The target is an HMA domain-containing protein from Bacteroidota.

Target sequence: MIEVFKTNVSARHHARLLLARIHHTFSDYRATFDLDDCDRILRVEHPSGFIPPAGLIALVRAAGFEAEVLPDDV

Starting binder sequence: SPREERKKELRKEVEEILEEKMGNYLEASPEIKEKIFEFTAKIVMADDIEEEDEGEFYINWRKEMEEELGEYVPFVEVALTVILLSQ

All complexes described here are computer models, and every binding outcome is predicted from them rather than measured.

## Design 1: A46Y and E54D

Editing the starting binder, the initial template, with A46Y and E54D leaves predicted binding about the same. Y46, in a loop, gains packing and a backbone hydrogen bond with target R16. The shorter D54 loses a salt bridge to target R12 and contact with L19, so the effects may cancel. Neither edit is kept.

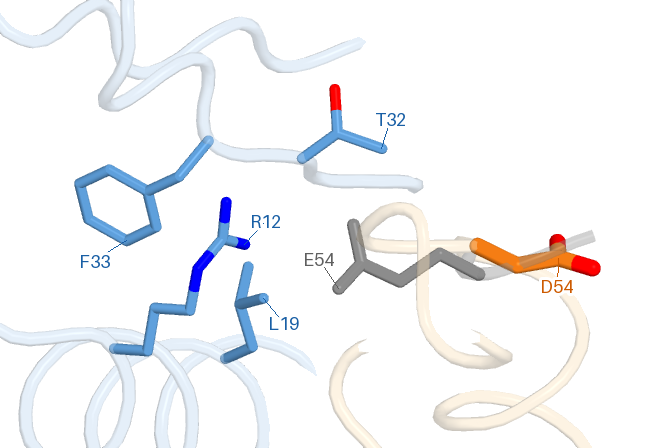
E54D near target R12, L19, T32 and F33, with the old side chain gray, the new one orange and target residues blue. Dashes in these pictures mark polar contacts in a single prediction; the description keeps to bonds found in a majority of the models.

## Design 2: V44Q

V44Q, in helix 2, is predicted to impair binding greatly. Both residues make a backbone hydrogen bond to target R16, so the local contacts do not explain the drop. Binder E51 now lies near target D34, which may add charge repulsion.

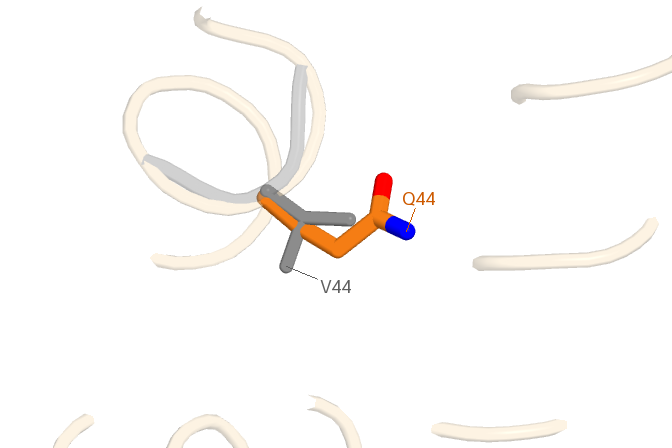
V44Q, with no target residue close enough to be drawn.

## Design 3: A46M and L84R

With A46M and L84R, the design comes out far behind in the prediction and cannot be placed reliably on the target. In the template, A46 grazes target R16 and L84 rests against target L17. A charge beside that leucine may be unfavorable, but the two edits cannot be separated.

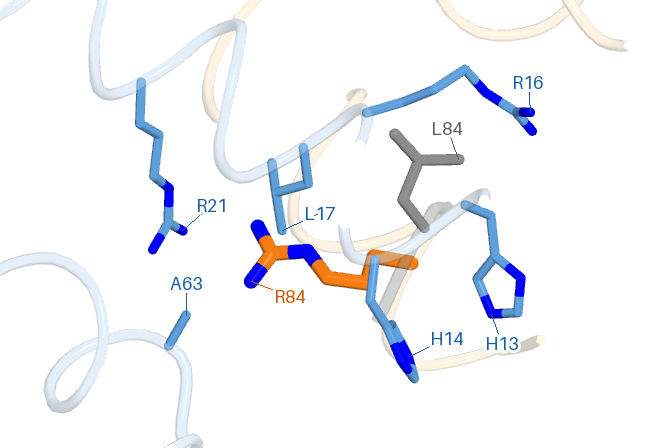
L84R, laid onto the template's pose, with target H13, H14, R16, L17, R21 and A63.

## Design 4: I59M

I59M, in helix 3, makes little difference to predicted binding and is not kept. Methionine preserves the contact with target R30 and gives up H23, while binder E54 gains contacts with target T32 and F33.

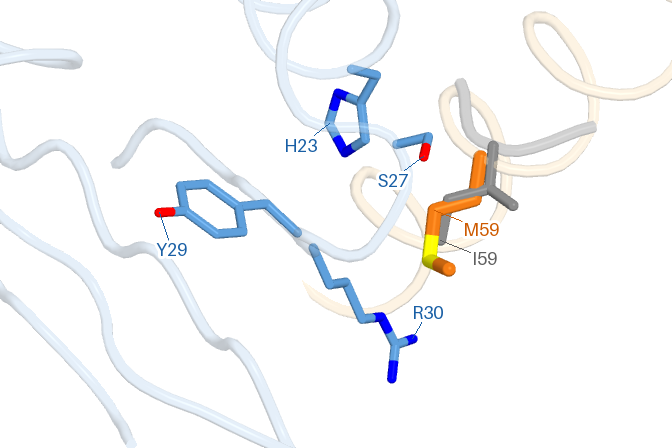
I59M beside target H23, S27, Y29 and R30.

## Design 5: T81V and L84V

T81V and L84V, both in helix 4, make predicted binding much weaker, with no dependable model of the complex. Valine lacks the hydroxyl that lets T81 hydrogen-bond to target R21, and it has less reach than L84 toward target L17. Either loss could contribute.

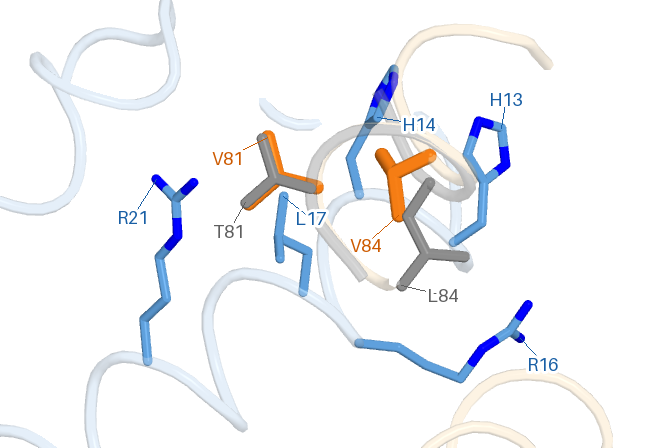
T81V and L84V, laid onto the template's pose, with target H13, H14, R16, L17 and R21.

## Design 6: G55A

G55A is predicted to improve binding, and this design becomes the template. Glycine only brushes target H23, R30, A31 and T32, whereas alanine packs against R30. The added methyl probably fills a small gap and may also steady helix 3, since alanine favors helices more than glycine does.

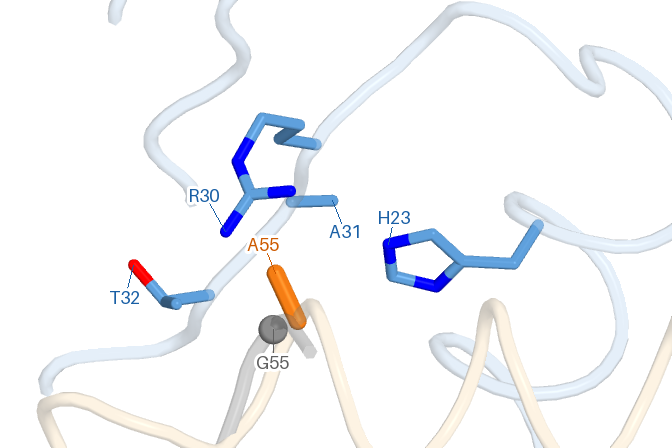
G55A facing target H23, R30, A31 and T32.

## Design 7: A55I and I59L

A55I with I59L comes out behind the new template in the prediction. I55 reaches target T32 as well as R30, but L59 only skims target H23 and R30, where isoleucine packs. Bulk at binder position 55 or the altered branching at 59 may disturb the fit.

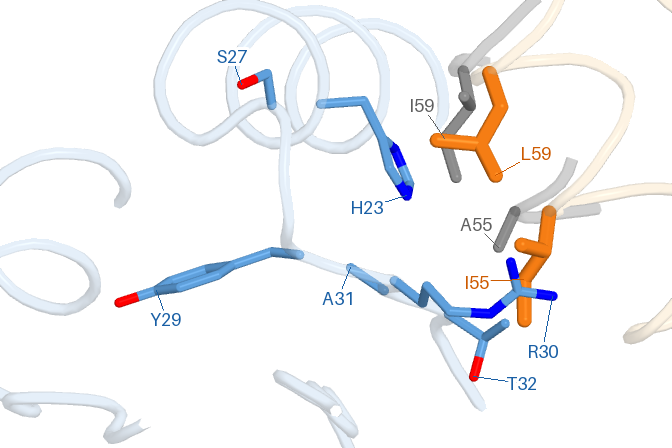
A55I and I59L with target H23, S27, Y29, R30, A31 and T32.

## Design 8: G23P

After the binder loop edit G23P, predicted binding is essentially unchanged, and the template stays. Neither residue contacts the target consistently. Elsewhere, binder D47 loses a salt bridge to target R16, and binder R62 loses contacts with target H23 and S27, at no evident cost.

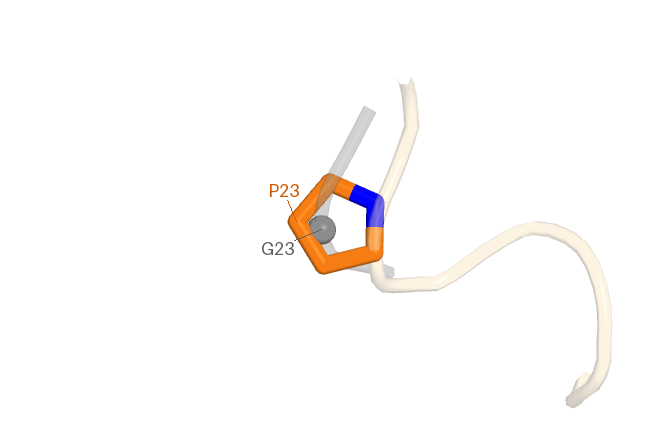
G23P, with no target residue near enough to show.

## Design 9: E77M

With E77M in helix 4, predicted binding is stronger, and the edit joins G55A in the template. Glutamate's hydrogen bond to target H24 gives way to methionine packing, suggesting that this histidine ring suits a long nonpolar neighbor. Binder I43 also gains contact with target L17 and A20, although binder E66 and T81 lose their hydrogen bonds to the target.

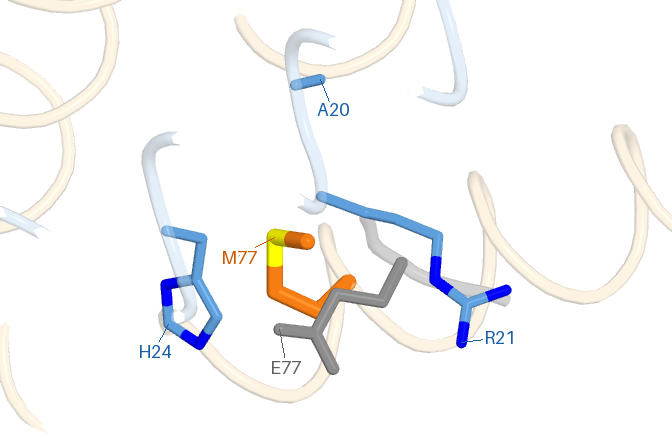
E77M next to target A20, R21 and H24.

## Design 10: L85V

L85V comes out about level with the template in the prediction and is not carried forward. Leucine lies against target A63, while the shorter valine only grazes target H14 and L17. Binder T81 regains its hydrogen bond to target R21, which may offset the lost packing.

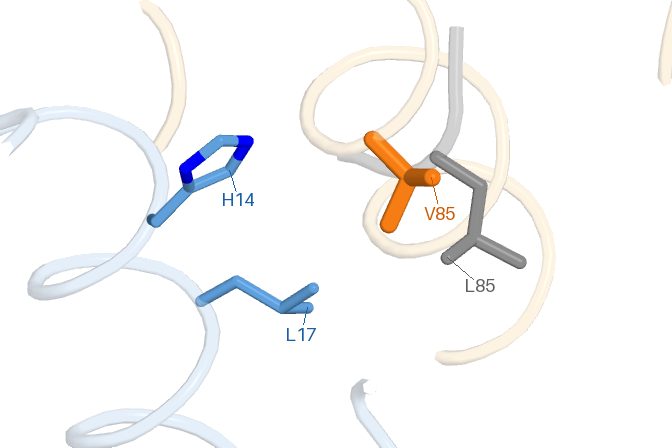
L85V near target H14 and L17, with the old binder laid onto the new pose.

## Design 11: Y58R

Y58R is predicted to impair binding severely and leaves the binder's placement uncertain. In the template, Y58 of helix 3 spans target R16, L19, A20 and H23. Arginine probably cannot replace the ring's broad contact with this helical surface, and its charge may repel target R16.

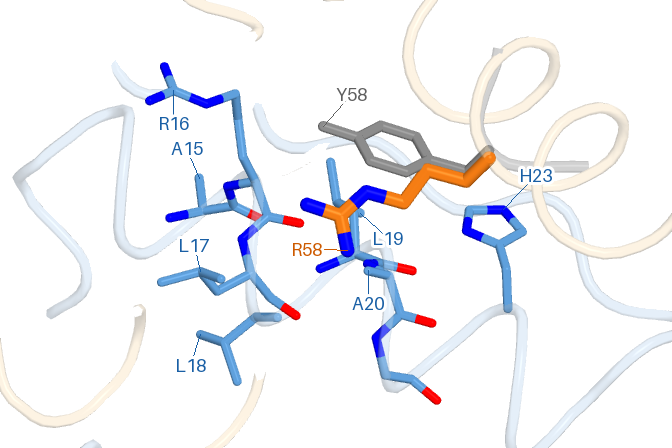
Y58R, laid onto the template's pose, with target residues including R16, L19, A20 and H23.

## Design 12: I43F

I43F, in helix 2, puts the design far behind in the prediction. The backbone hydrogen bond to target R16 survives, but packing shifts from target L17 and A20 to R16 and A20. Binder Y58 loses target A20 and binder L80 loses target L17, suggesting that the ring crowds its neighbors.

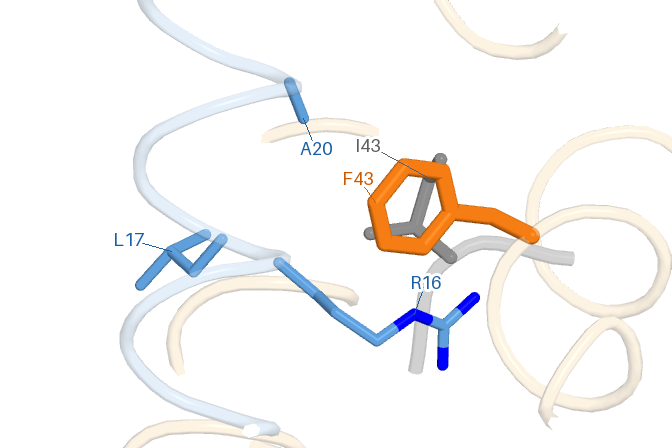
I43F against target R16, L17 and A20.

## Design 13: I59W

I59W makes predicted binding weaker. Isoleucine sits against target H23 and R30, whereas tryptophan makes only glancing contact with H23 and S27. Given that flexible methionine is tolerated here, the rigid indole may be too large to settle in.

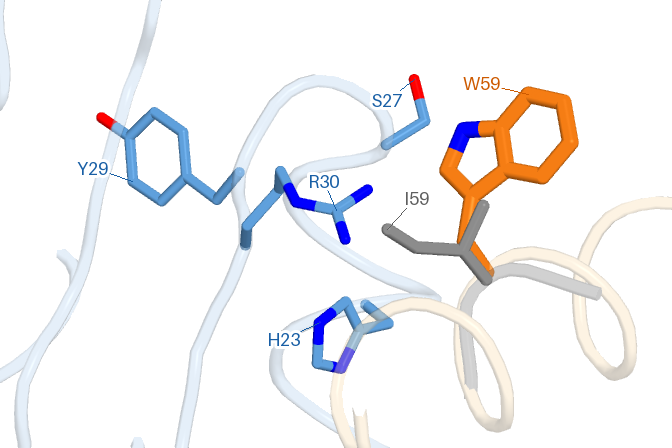
I59W beside target H23, S27, Y29 and R30.

## Design 14: A55V and R62W

Together, A55V and R62W are predicted to impair binding sharply. V55 still touches target R30, and W62 still touches target H24 and S27, so these contacts do not explain the result. Binder D53 loses its salt bridge to target R30, and binder I43 loses packing, but neither edit can be singled out.

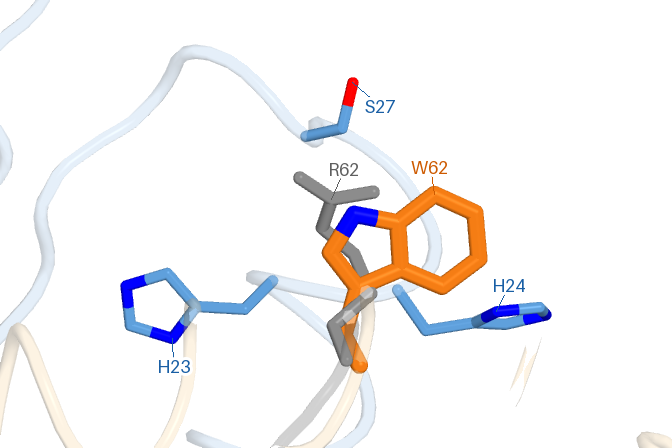
R62W with target H23, H24 and S27.

## Design 15: M77S

With M77S, predicted binding is far weaker. Serine replaces the packing against target H24 with a hydrogen bond. The original glutamate also forms such a bond and also trails methionine, so nonpolar coverage of this histidine appears more valuable than hydrogen bonding.

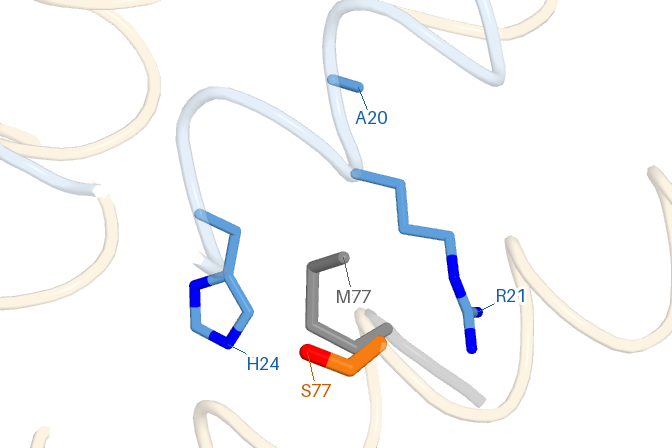
M77S near target A20, R21 and H24.

## Design 16: E56D

E56D has no appreciable effect on predicted binding, and the template retains glutamate. Both acids form a salt bridge from helix 3 to target R30, so this pairing appears to tolerate a shorter side chain.

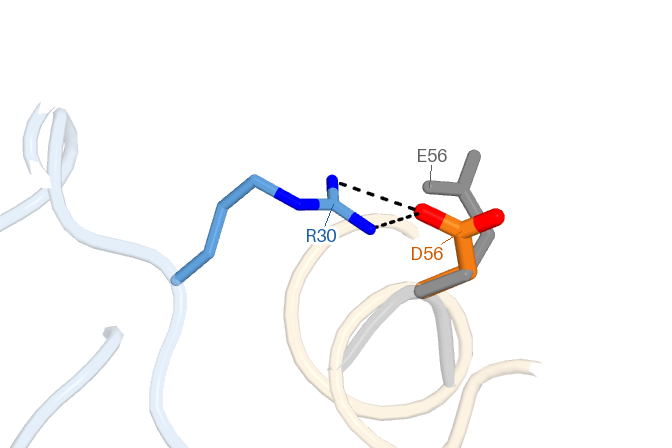
E56D alongside target R30.

## Design 17: F75M and L84T

F75M and L84T, both in helix 4, come out ahead in the prediction and are kept. Binder position 75 has no consistent target contact before or after. L84 touches target H14, L17, L18 and A63, while T84 touches H13, H14 and L17, and binder E54 gains a hydrogen bond to the backbone of target F33. Small, polar threonine may suit the histidines, but M75 could also act through the binder's own fold.

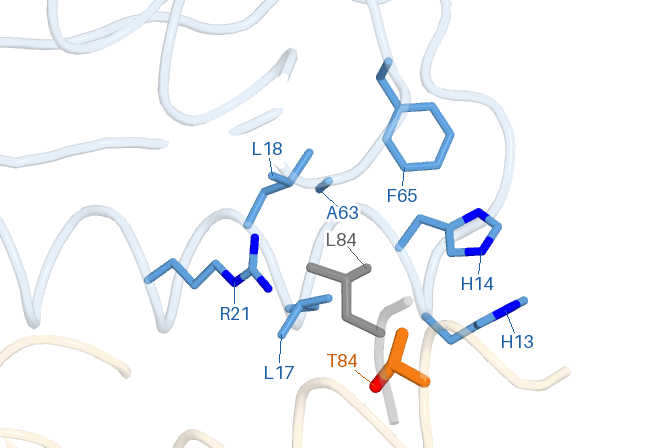
L84T among target residues including H13, H14, L17, L18 and A63.

## The final design and what the predictions favor

Design 17 is the best overall. It carries G55A, F75M, E77M and L84T, its interface is modeled with confidence, and its predicted binding is far stronger than that of the starting binder.

Final binder sequence: SPREERKKELRKEVEEILEEKMGNYLEASPEIKEKIFEFTAKIVMADDIEEEDEAEFYINWRKEMEEELGEYVPMVMVALTVITLSQ

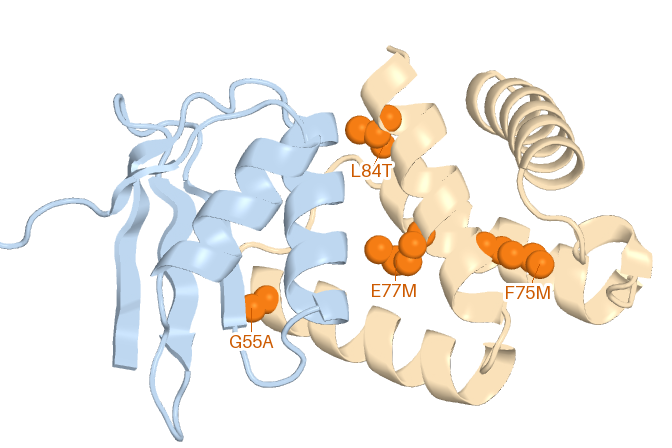
The final complex, with the target pale blue, the binder pale orange and side chains that differ from the start as orange spheres.

The predictions favor a binder that covers the target's helical face from H13 to H24 with closely fitting, largely nonpolar side chains. On the binder, this means an aromatic Y58 across target R16, L19, A20 and H23, and a long, flexible M77 against target H24. They also favor retaining binder I43 and V44 near target R16, and pairing binder T84, beside target H13, H14 and L17, with M75.

Around target R30, the favored binder residues are a small alanine at 55, isoleucine or methionine at 59, and acids at 53 and 56 that form salt bridges.

In the binder, the predictions argue against large rings at 43 and 59, glutamine at 44, arginine at 58, and serine or glutamate at 77. Branched residues at 55, leucine at 59, tryptophan at 62, methionine at 46, valine at 81, and arginine or valine at 84 also warrant caution, although each appears only in a pair of edits.